Engineer: The target is the S4 domain protein from Eubacteriales: MKEVKRVFIDTDFIKLDNLLKLGGIVQTGGQAKVMIQNGEVTLNGYTCEMRNKKIKNGDKVETPNHIIEVYYK

The starting nanobody, numbered sequentially along its chain, is: QVQLVESGGGLVQAEGSLRLSCLVSGDLFSRRSVGWYRQAPGKQREFVARIGSSGNTYYADSVRGRFTISKDNSKKTLYLQMGSLQPEDTAVYYCRLAGHDQYWGQGTQVTVSS

Co-folded model of the target and the binder:
């Protein structure tokens, strides 16, 4: 059963690589880049290979070990 | 229940052409990045090409300009058109469906003779 992390943002969006760092999935932007560009991340069920993809309220990001749900404050 | 089945491999002369196919079962095909990797004897598996769910394509430098990746969502089939083949392209070619829960095919042999 994957760990679910809920992330609350007070901006219009968060970039995917920053979301992975903020959620503690990776420690560095370089680690985020590798995971994303290797196709290991899905956004709302679609593979997302763009590290700068804008993630918004209600988006569901999934990695091998985590589910990240993003909400506006 | 996702299975990937490659076909179309075989023996071909240098400078020849070959088209690989990969049939993907299940409902994920249109939503995932799908691609080709290859492994020659004694070498690590390497990236060849991929196509994303939006249709964007990416190629390894060694195949750019010679190979063309494409897909047909209605047939759940990924293709690799290989042109100007060289002996160095000899390898087992594997189909991959990307994602947090990625899947691989069993591979198809391509052998390029001089």

Analyst: Every structure and outcome here is computed, and none is measured in a lab.

Engineer: The first candidate is R32H+H100P. Binder Arg32 rests on target Thr42 and hydrogen-bonds to the Gly45 backbone. Binder His100 hydrogen-bonds to target Thr42 and Glu62 and also touches Thr63 and Pro64. What happens?

Analyst: The pair is predicted to boost binding, so this becomes the parent for further swaps. His32 lies against target Thr42 and Thr47, and Pro100 against target Glu40, Thr42, Glu62 and Thr63. Proline may stiffen CDR3 enough to offset the lost hydrogen bonds, though either swap could carry the gain.

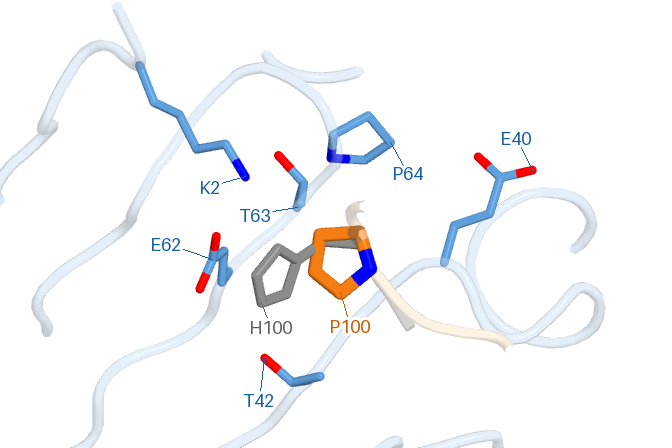
H100P by target Thr42, Glu62 and Thr63, with the old side chain gray, the new one orange and target residues blue. Throughout, dashed lines are the polar contacts of just the one model drawn; some don't hold up in repeat predictions, and the text doesn't count them.

Engineer: What about R31V+Q102I? Binder Arg31 leans on target Tyr46 and pairs backbones with Thr47, while binder Gln102 grazes target Asn38 and Glu40.

Analyst: Predicted affinity decreases sharply, and no reliable pose emerges. Valine may be too short to cover the tyrosine, but its effect isn't isolated.

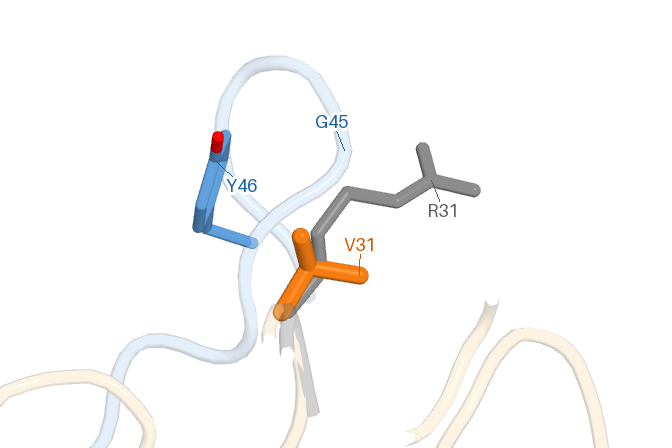
R31V overlaid on the parent's pose, near target Gly45 and Tyr46.

Engineer: And G99L+P100L+Q102K? Binder Gly99 shares a backbone hydrogen bond with target Gly39, Pro100 covers the target's Thr42 patch, and Gln102 sits at the rim.

Analyst: This is expected to reduce affinity greatly. The binder's placement becomes uncertain, perhaps because CDR3 needs the backbone shape that glycine and proline allow.

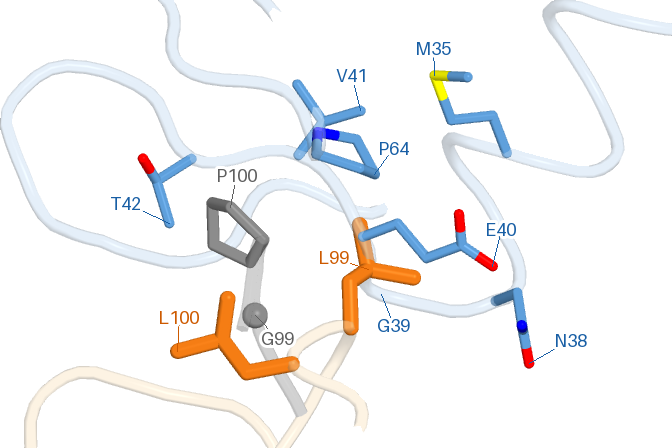
G99L+P100L overlaid on the parent's pose, near target Gly39 and Thr42.

Engineer: How does H32R+G52E+A98Y fare? His32 touches target Thr42 and Thr47, Gly52 skims target Glu49, and Ala98 sits against target Gly39.

Analyst: It is predicted to diminish binding severely. Arg32 keeps only target Thr42, and Tyr98 makes just glancing contacts. Glu52 lands near target Glu49, so charge repulsion may contribute, despite added packing by binder Ser33 and Pro100.

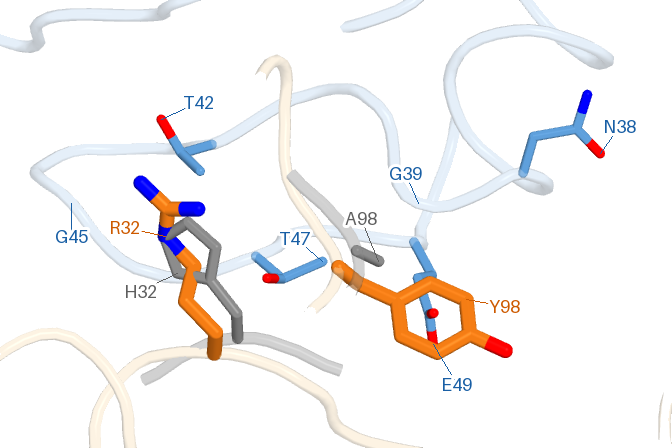
H32R+A98Y with target Gly39, Thr42 and Thr47.

Engineer: Next is R50T+S54G+Q102S. Binder Arg50 forms a salt bridge with target Glu49, Ser54 has no stable contact, and Gln102 brushes target Asn38 and Glu40.

Analyst: Predicted affinity increases, and all three swaps carry forward. None of the new residues touches the target consistently, so the contacts don't explain the gain. The salt bridge appears dispensable.

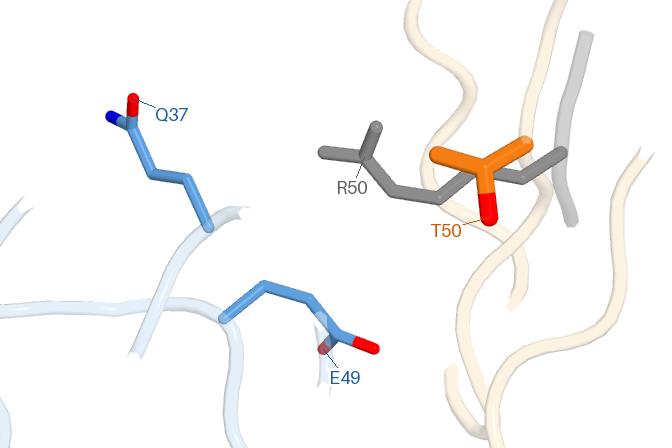
R50T with target Gln37 and Glu49.

Engineer: What of G52K+A98K, at the binder's glycine near target Glu49 and its alanine on target Gly39?

Analyst: The lysines are expected to reduce affinity steeply, leaving no dependable pose. Their charge could suit the glutamate, but their length may not fit.

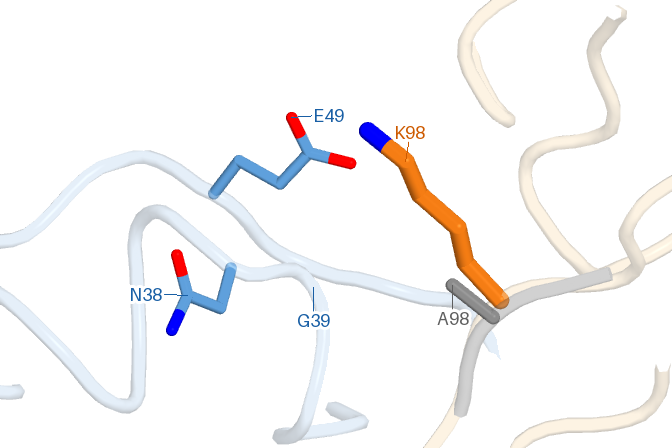
A98K with target Asn38, Gly39 and Glu49.

Engineer: And S33Q alone? Binder Ser33 hydrogen-bonds to target Thr47 and Glu49, and its backbone also bonds to that threonine.

Analyst: It is expected to enhance affinity and joins the parent. Gln33 keeps the backbone bond and the bond to target Glu49, lies against Thr47, and adds a hydrogen bond to the target's Gln37 backbone. The longer polar side chain probably spans a gap that serine cannot.

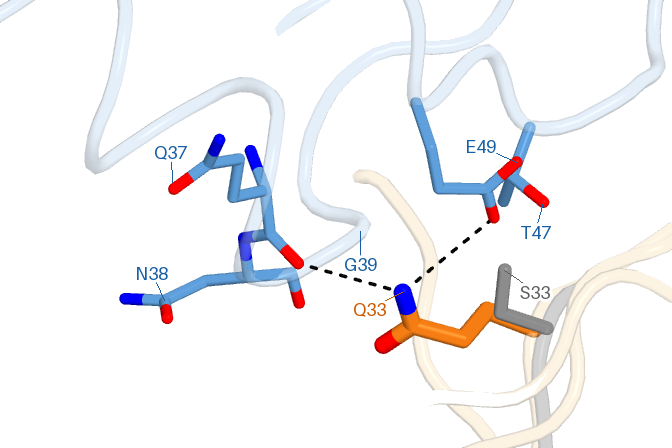
S33Q with target Gln37, Thr47 and Glu49.

Engineer: G99Q+P100I changes the binder's glycine bonded to target Gly39 and its proline on target Thr42, Glu62 and Thr63. The result?

Analyst: Predicted affinity decreases greatly, with no clear docking. A side chain at 99 or a branched residue at 100 may distort the loop.

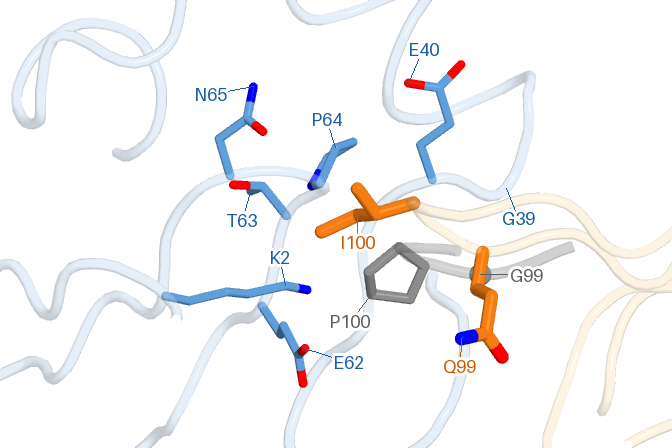
G99Q+P100I overlaid on the parent's pose, near target Gly39 and Glu62.

Engineer: What does Q33T do, where the binder's glutamine links target Gln37, Thr47 and Glu49?

Analyst: It is predicted to diminish binding. Thr33 still bonds to target Thr47 and Glu49 but, like serine, misses Gln37, which suggests that reach matters. Binder Ser53 also loses a hydrogen bond to the target's Thr47 backbone, while Pro100 gains contact with target Glu40.

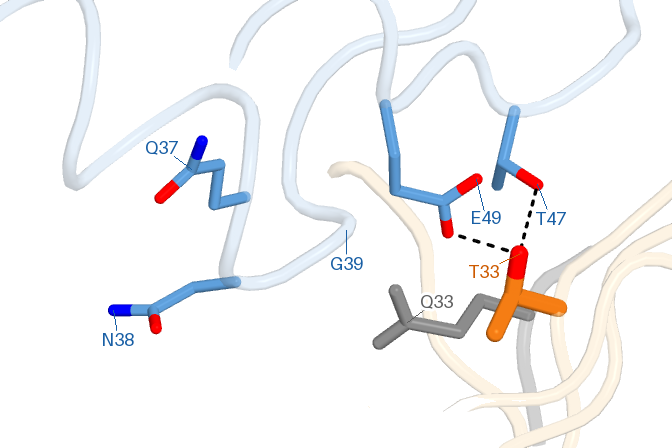
Q33T with target Gln37, Thr47 and Glu49.

Engineer: Take G52S+P100R. Binder Gly52 just reaches target Glu49, and Pro100 rests on the patch around target Glu62.

Analyst: This is expected to reduce affinity heavily, and the pose is unresolved. A nearby acid may not make up for losing proline's compact ring, though the serine could share the blame.

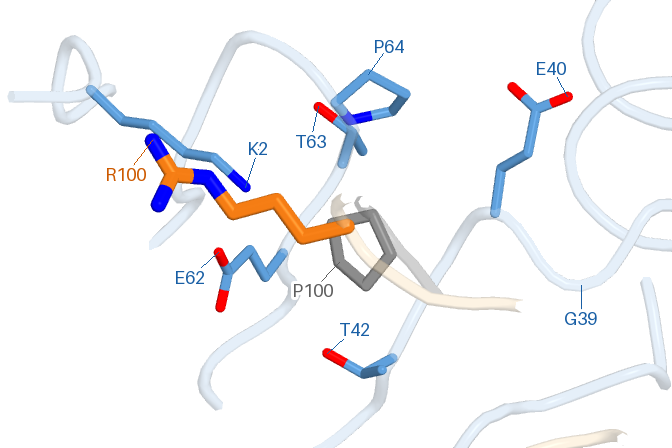
P100R overlaid on the parent's pose, near target Glu40, Thr42 and Glu62.

Engineer: How about Q33N+S53Y+G99L? The old residues hydrogen-bond to the target's backbone at Gln37, Thr47 and Gly39, respectively.

Analyst: Together they are predicted to diminish binding drastically. Without a trustworthy pose, I can only infer that a shorter amide and two bulky side chains disturb those bonds.

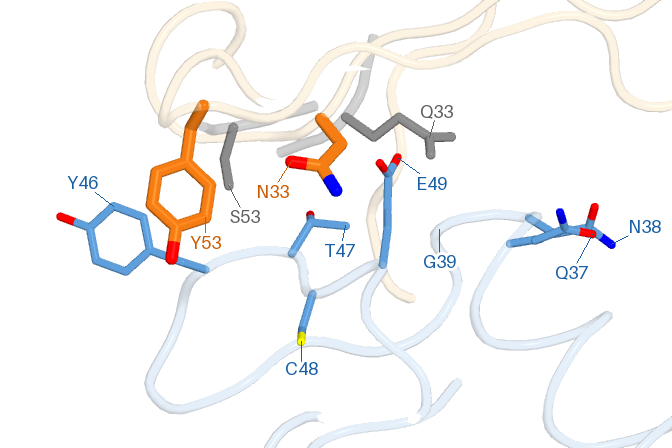
Q33N+S53Y with target Gln37, Thr47 and Glu49.

Engineer: And H32R+S53P? His32 contacts target Thr42 and Thr47, and binder Ser53 bonds to the latter's backbone.

Analyst: Predicted affinity decreases steeply, and the binder finds no definite position. Proline cannot donate a hydrogen bond, which may matter, as may losing the histidine's packing.

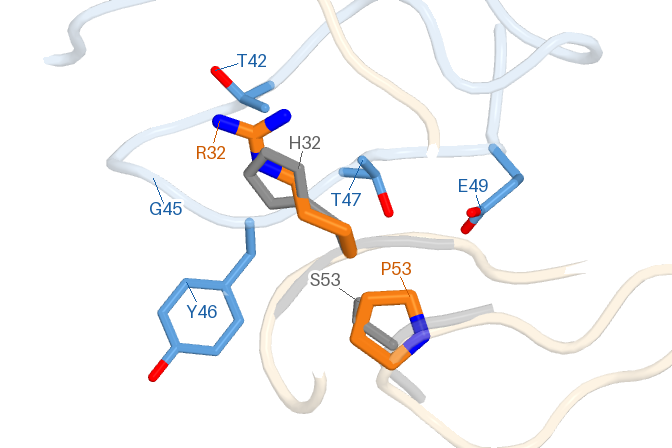
H32R+S53P overlaid on the parent's pose, near target Thr42 and Thr47.

Engineer: H32L+R96L replaces that same histidine and binder Arg96, which hydrogen-bonds to the target's Asn38 backbone. What follows?

Analyst: The pair is expected to reduce affinity severely. The binder docks differently, with Leu32 grazing target Met50 and Leu96 grazing target Tyr46. The original polar residues probably help set its orientation.

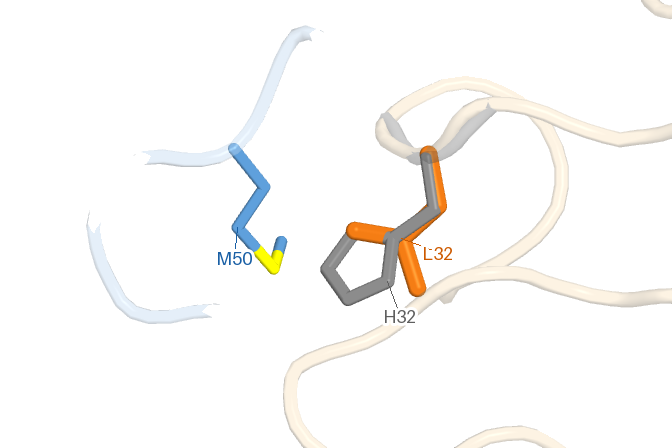
H32L near target Met50, with the parent overlaid on the candidate's pose.

Engineer: What about G52Y+G99R+P100H, at the binder positions facing target Glu49, Gly39 and the Thr42 patch?

Analyst: It is predicted to diminish binding greatly, with no settled pose. His100 fits in the starting design, so crowding at the two glycine positions is a plausible cause.

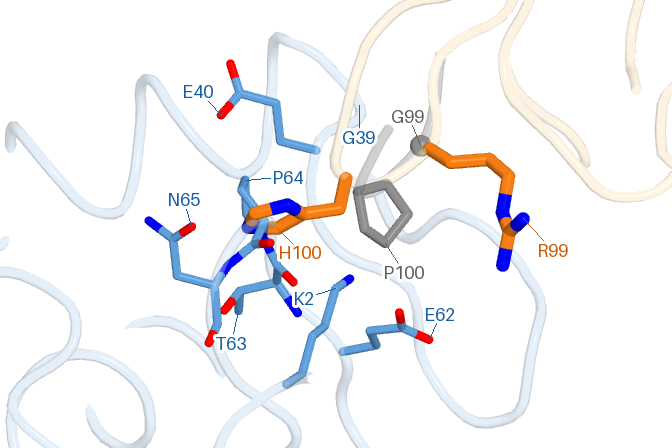
G99R+P100H overlaid on the parent's pose, near target Gly39 and Glu62.

Engineer: And R31G alone, where the binder's arginine meets target Tyr46 and pairs backbones with Thr47?

Analyst: Predicted affinity decreases. The backbone bond survives, but the tyrosine contact goes. His32 also loses target Thr42, and Gln33 loses its packing against target Thr47 and its bond to Glu49. Arginine's long side chain seems to brace CDR1 against the aromatic ring.

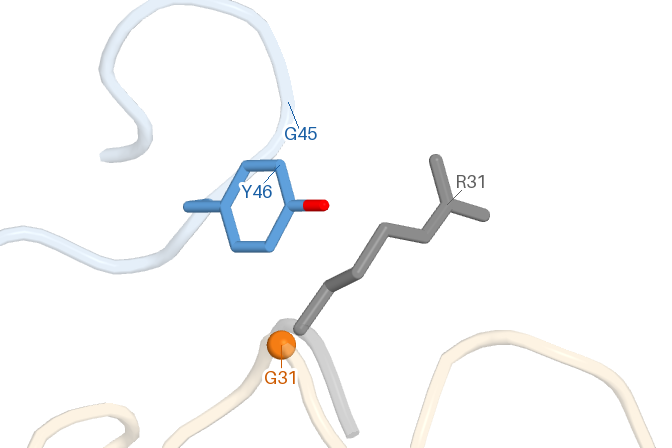
R31G with target Gly45 and Tyr46.

Engineer: How does R96A+G99Y do? The old residues bond to the target's backbone at Asn38 and Gly39.

Analyst: It is expected to reduce affinity sharply, and no convincing complex forms. Alanine cannot replace arginine's side-chain hydrogen bond, and tyrosine may crowd the loop.

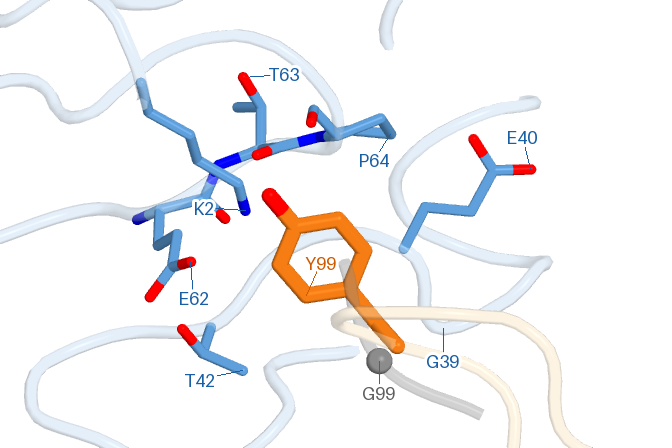
G99Y overlaid on the parent's pose, near target Gly39 and Glu40.

Engineer: Consider R96I+A98G+P100L, where the parent touches target Asn38, Gly39 and the Thr42 patch.

Analyst: Predicted affinity decreases drastically, and the placement is unreliable. Losing arginine's bond while loosening CDR3 could explain it.

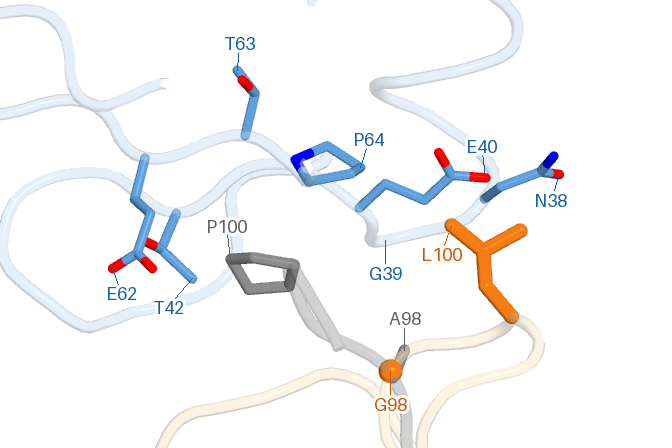
A98G+P100L overlaid on the parent's pose, near target Gly39 and Thr42.

Engineer: What of R31L+P100F? Arg31 lies along target Tyr46, and Pro100 against target Thr42, Glu62 and Thr63.

Analyst: These are predicted to diminish binding heavily, with no credible pose. Extra hydrophobic bulk may suit this largely polar surface poorly.

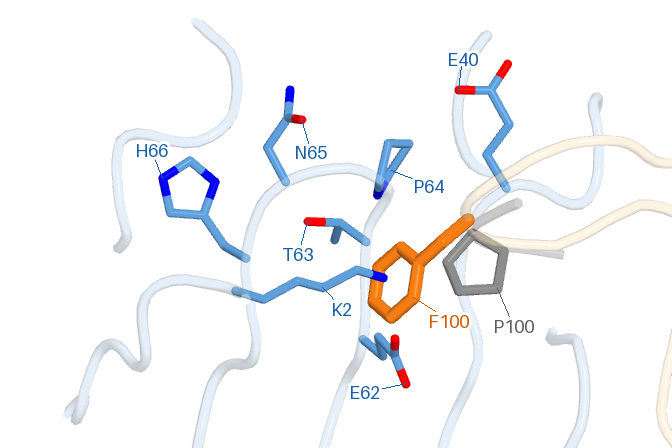
P100F overlaid on the parent's pose, near target Glu62, Thr63 and Pro64.

Engineer: And H32R+Q33S+A98R? His32 touches target Thr42 and Thr47, Gln33 links target Gln37, Thr47 and Glu49, and Ala98 meets target Gly39.

Analyst: Predicted affinity decreases greatly. Arg98 bonds to target Thr47 and the Gln37 backbone and forms a salt bridge with Glu49, but binder Ser33 misses target Gln37, and binder Ser53 loses its bond. The new contacts may not offset the two reversions, or arginine may itself be too large at 98.

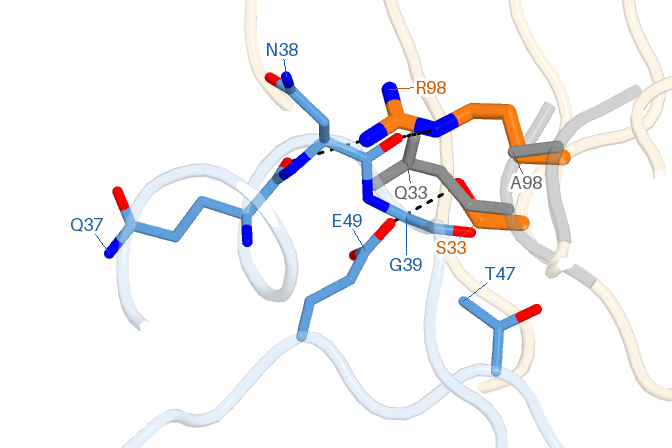
Q33S+A98R with target Gln37, Thr47 and Glu49.

Engineer: Which design is best overall?

Analyst: The one carrying R32H+S33Q+R50T+S54G+H100P+Q102S. It is expected to enhance affinity greatly over the start, and its interface is modelled with confidence: QVQLVESGGGLVQAEGSLRLSCLVSGDLFSRHQVGWYRQAPGKQREFVATIGSGGNTYYADSVRGRFTISKDNSKKTLYLQMGSLQPEDTAVYYCRLAGPDSYWGQGTQVTVSS

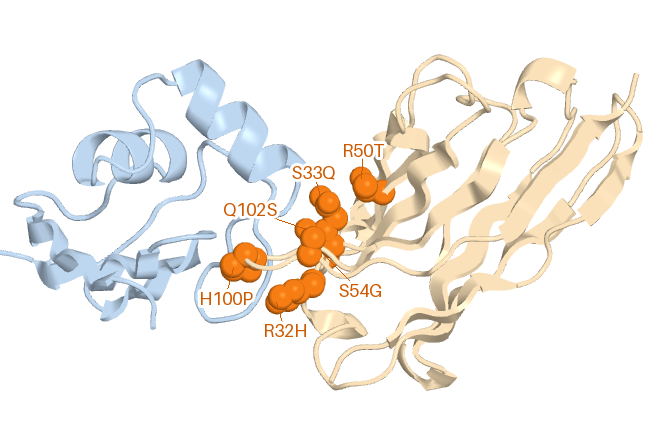
The final complex, with the target pale blue, the binder pale orange and side chains that differ from the start as orange spheres.

Engineer: What does this target want from a binder?

Analyst: The predictions favor hydrogen bonds to its exposed backbone, supported by compact packing. In CDR1, that means a long Arg31 on target Tyr46, a His32 ring against target Thr42 and Thr47, and a Gln33 amide reaching target Gln37. In CDR2, a small polar Ser53 bonds to target Thr47. In CDR3, Arg96 bonds to target Asn38, small Ala98 and Gly99 fit against target Gly39, and Pro100 covers target Thr42, Glu62 and Thr63.

They disfavor shortening binder residues 31 or 33, enlarging 52, 98 or 99, and replacing Ser53, Arg96 or Pro100. A salt bridge to target Glu49 appears neither necessary nor sufficient. Only binder positions 31 and 33 are isolated by single swaps, so the other preferences are less certain.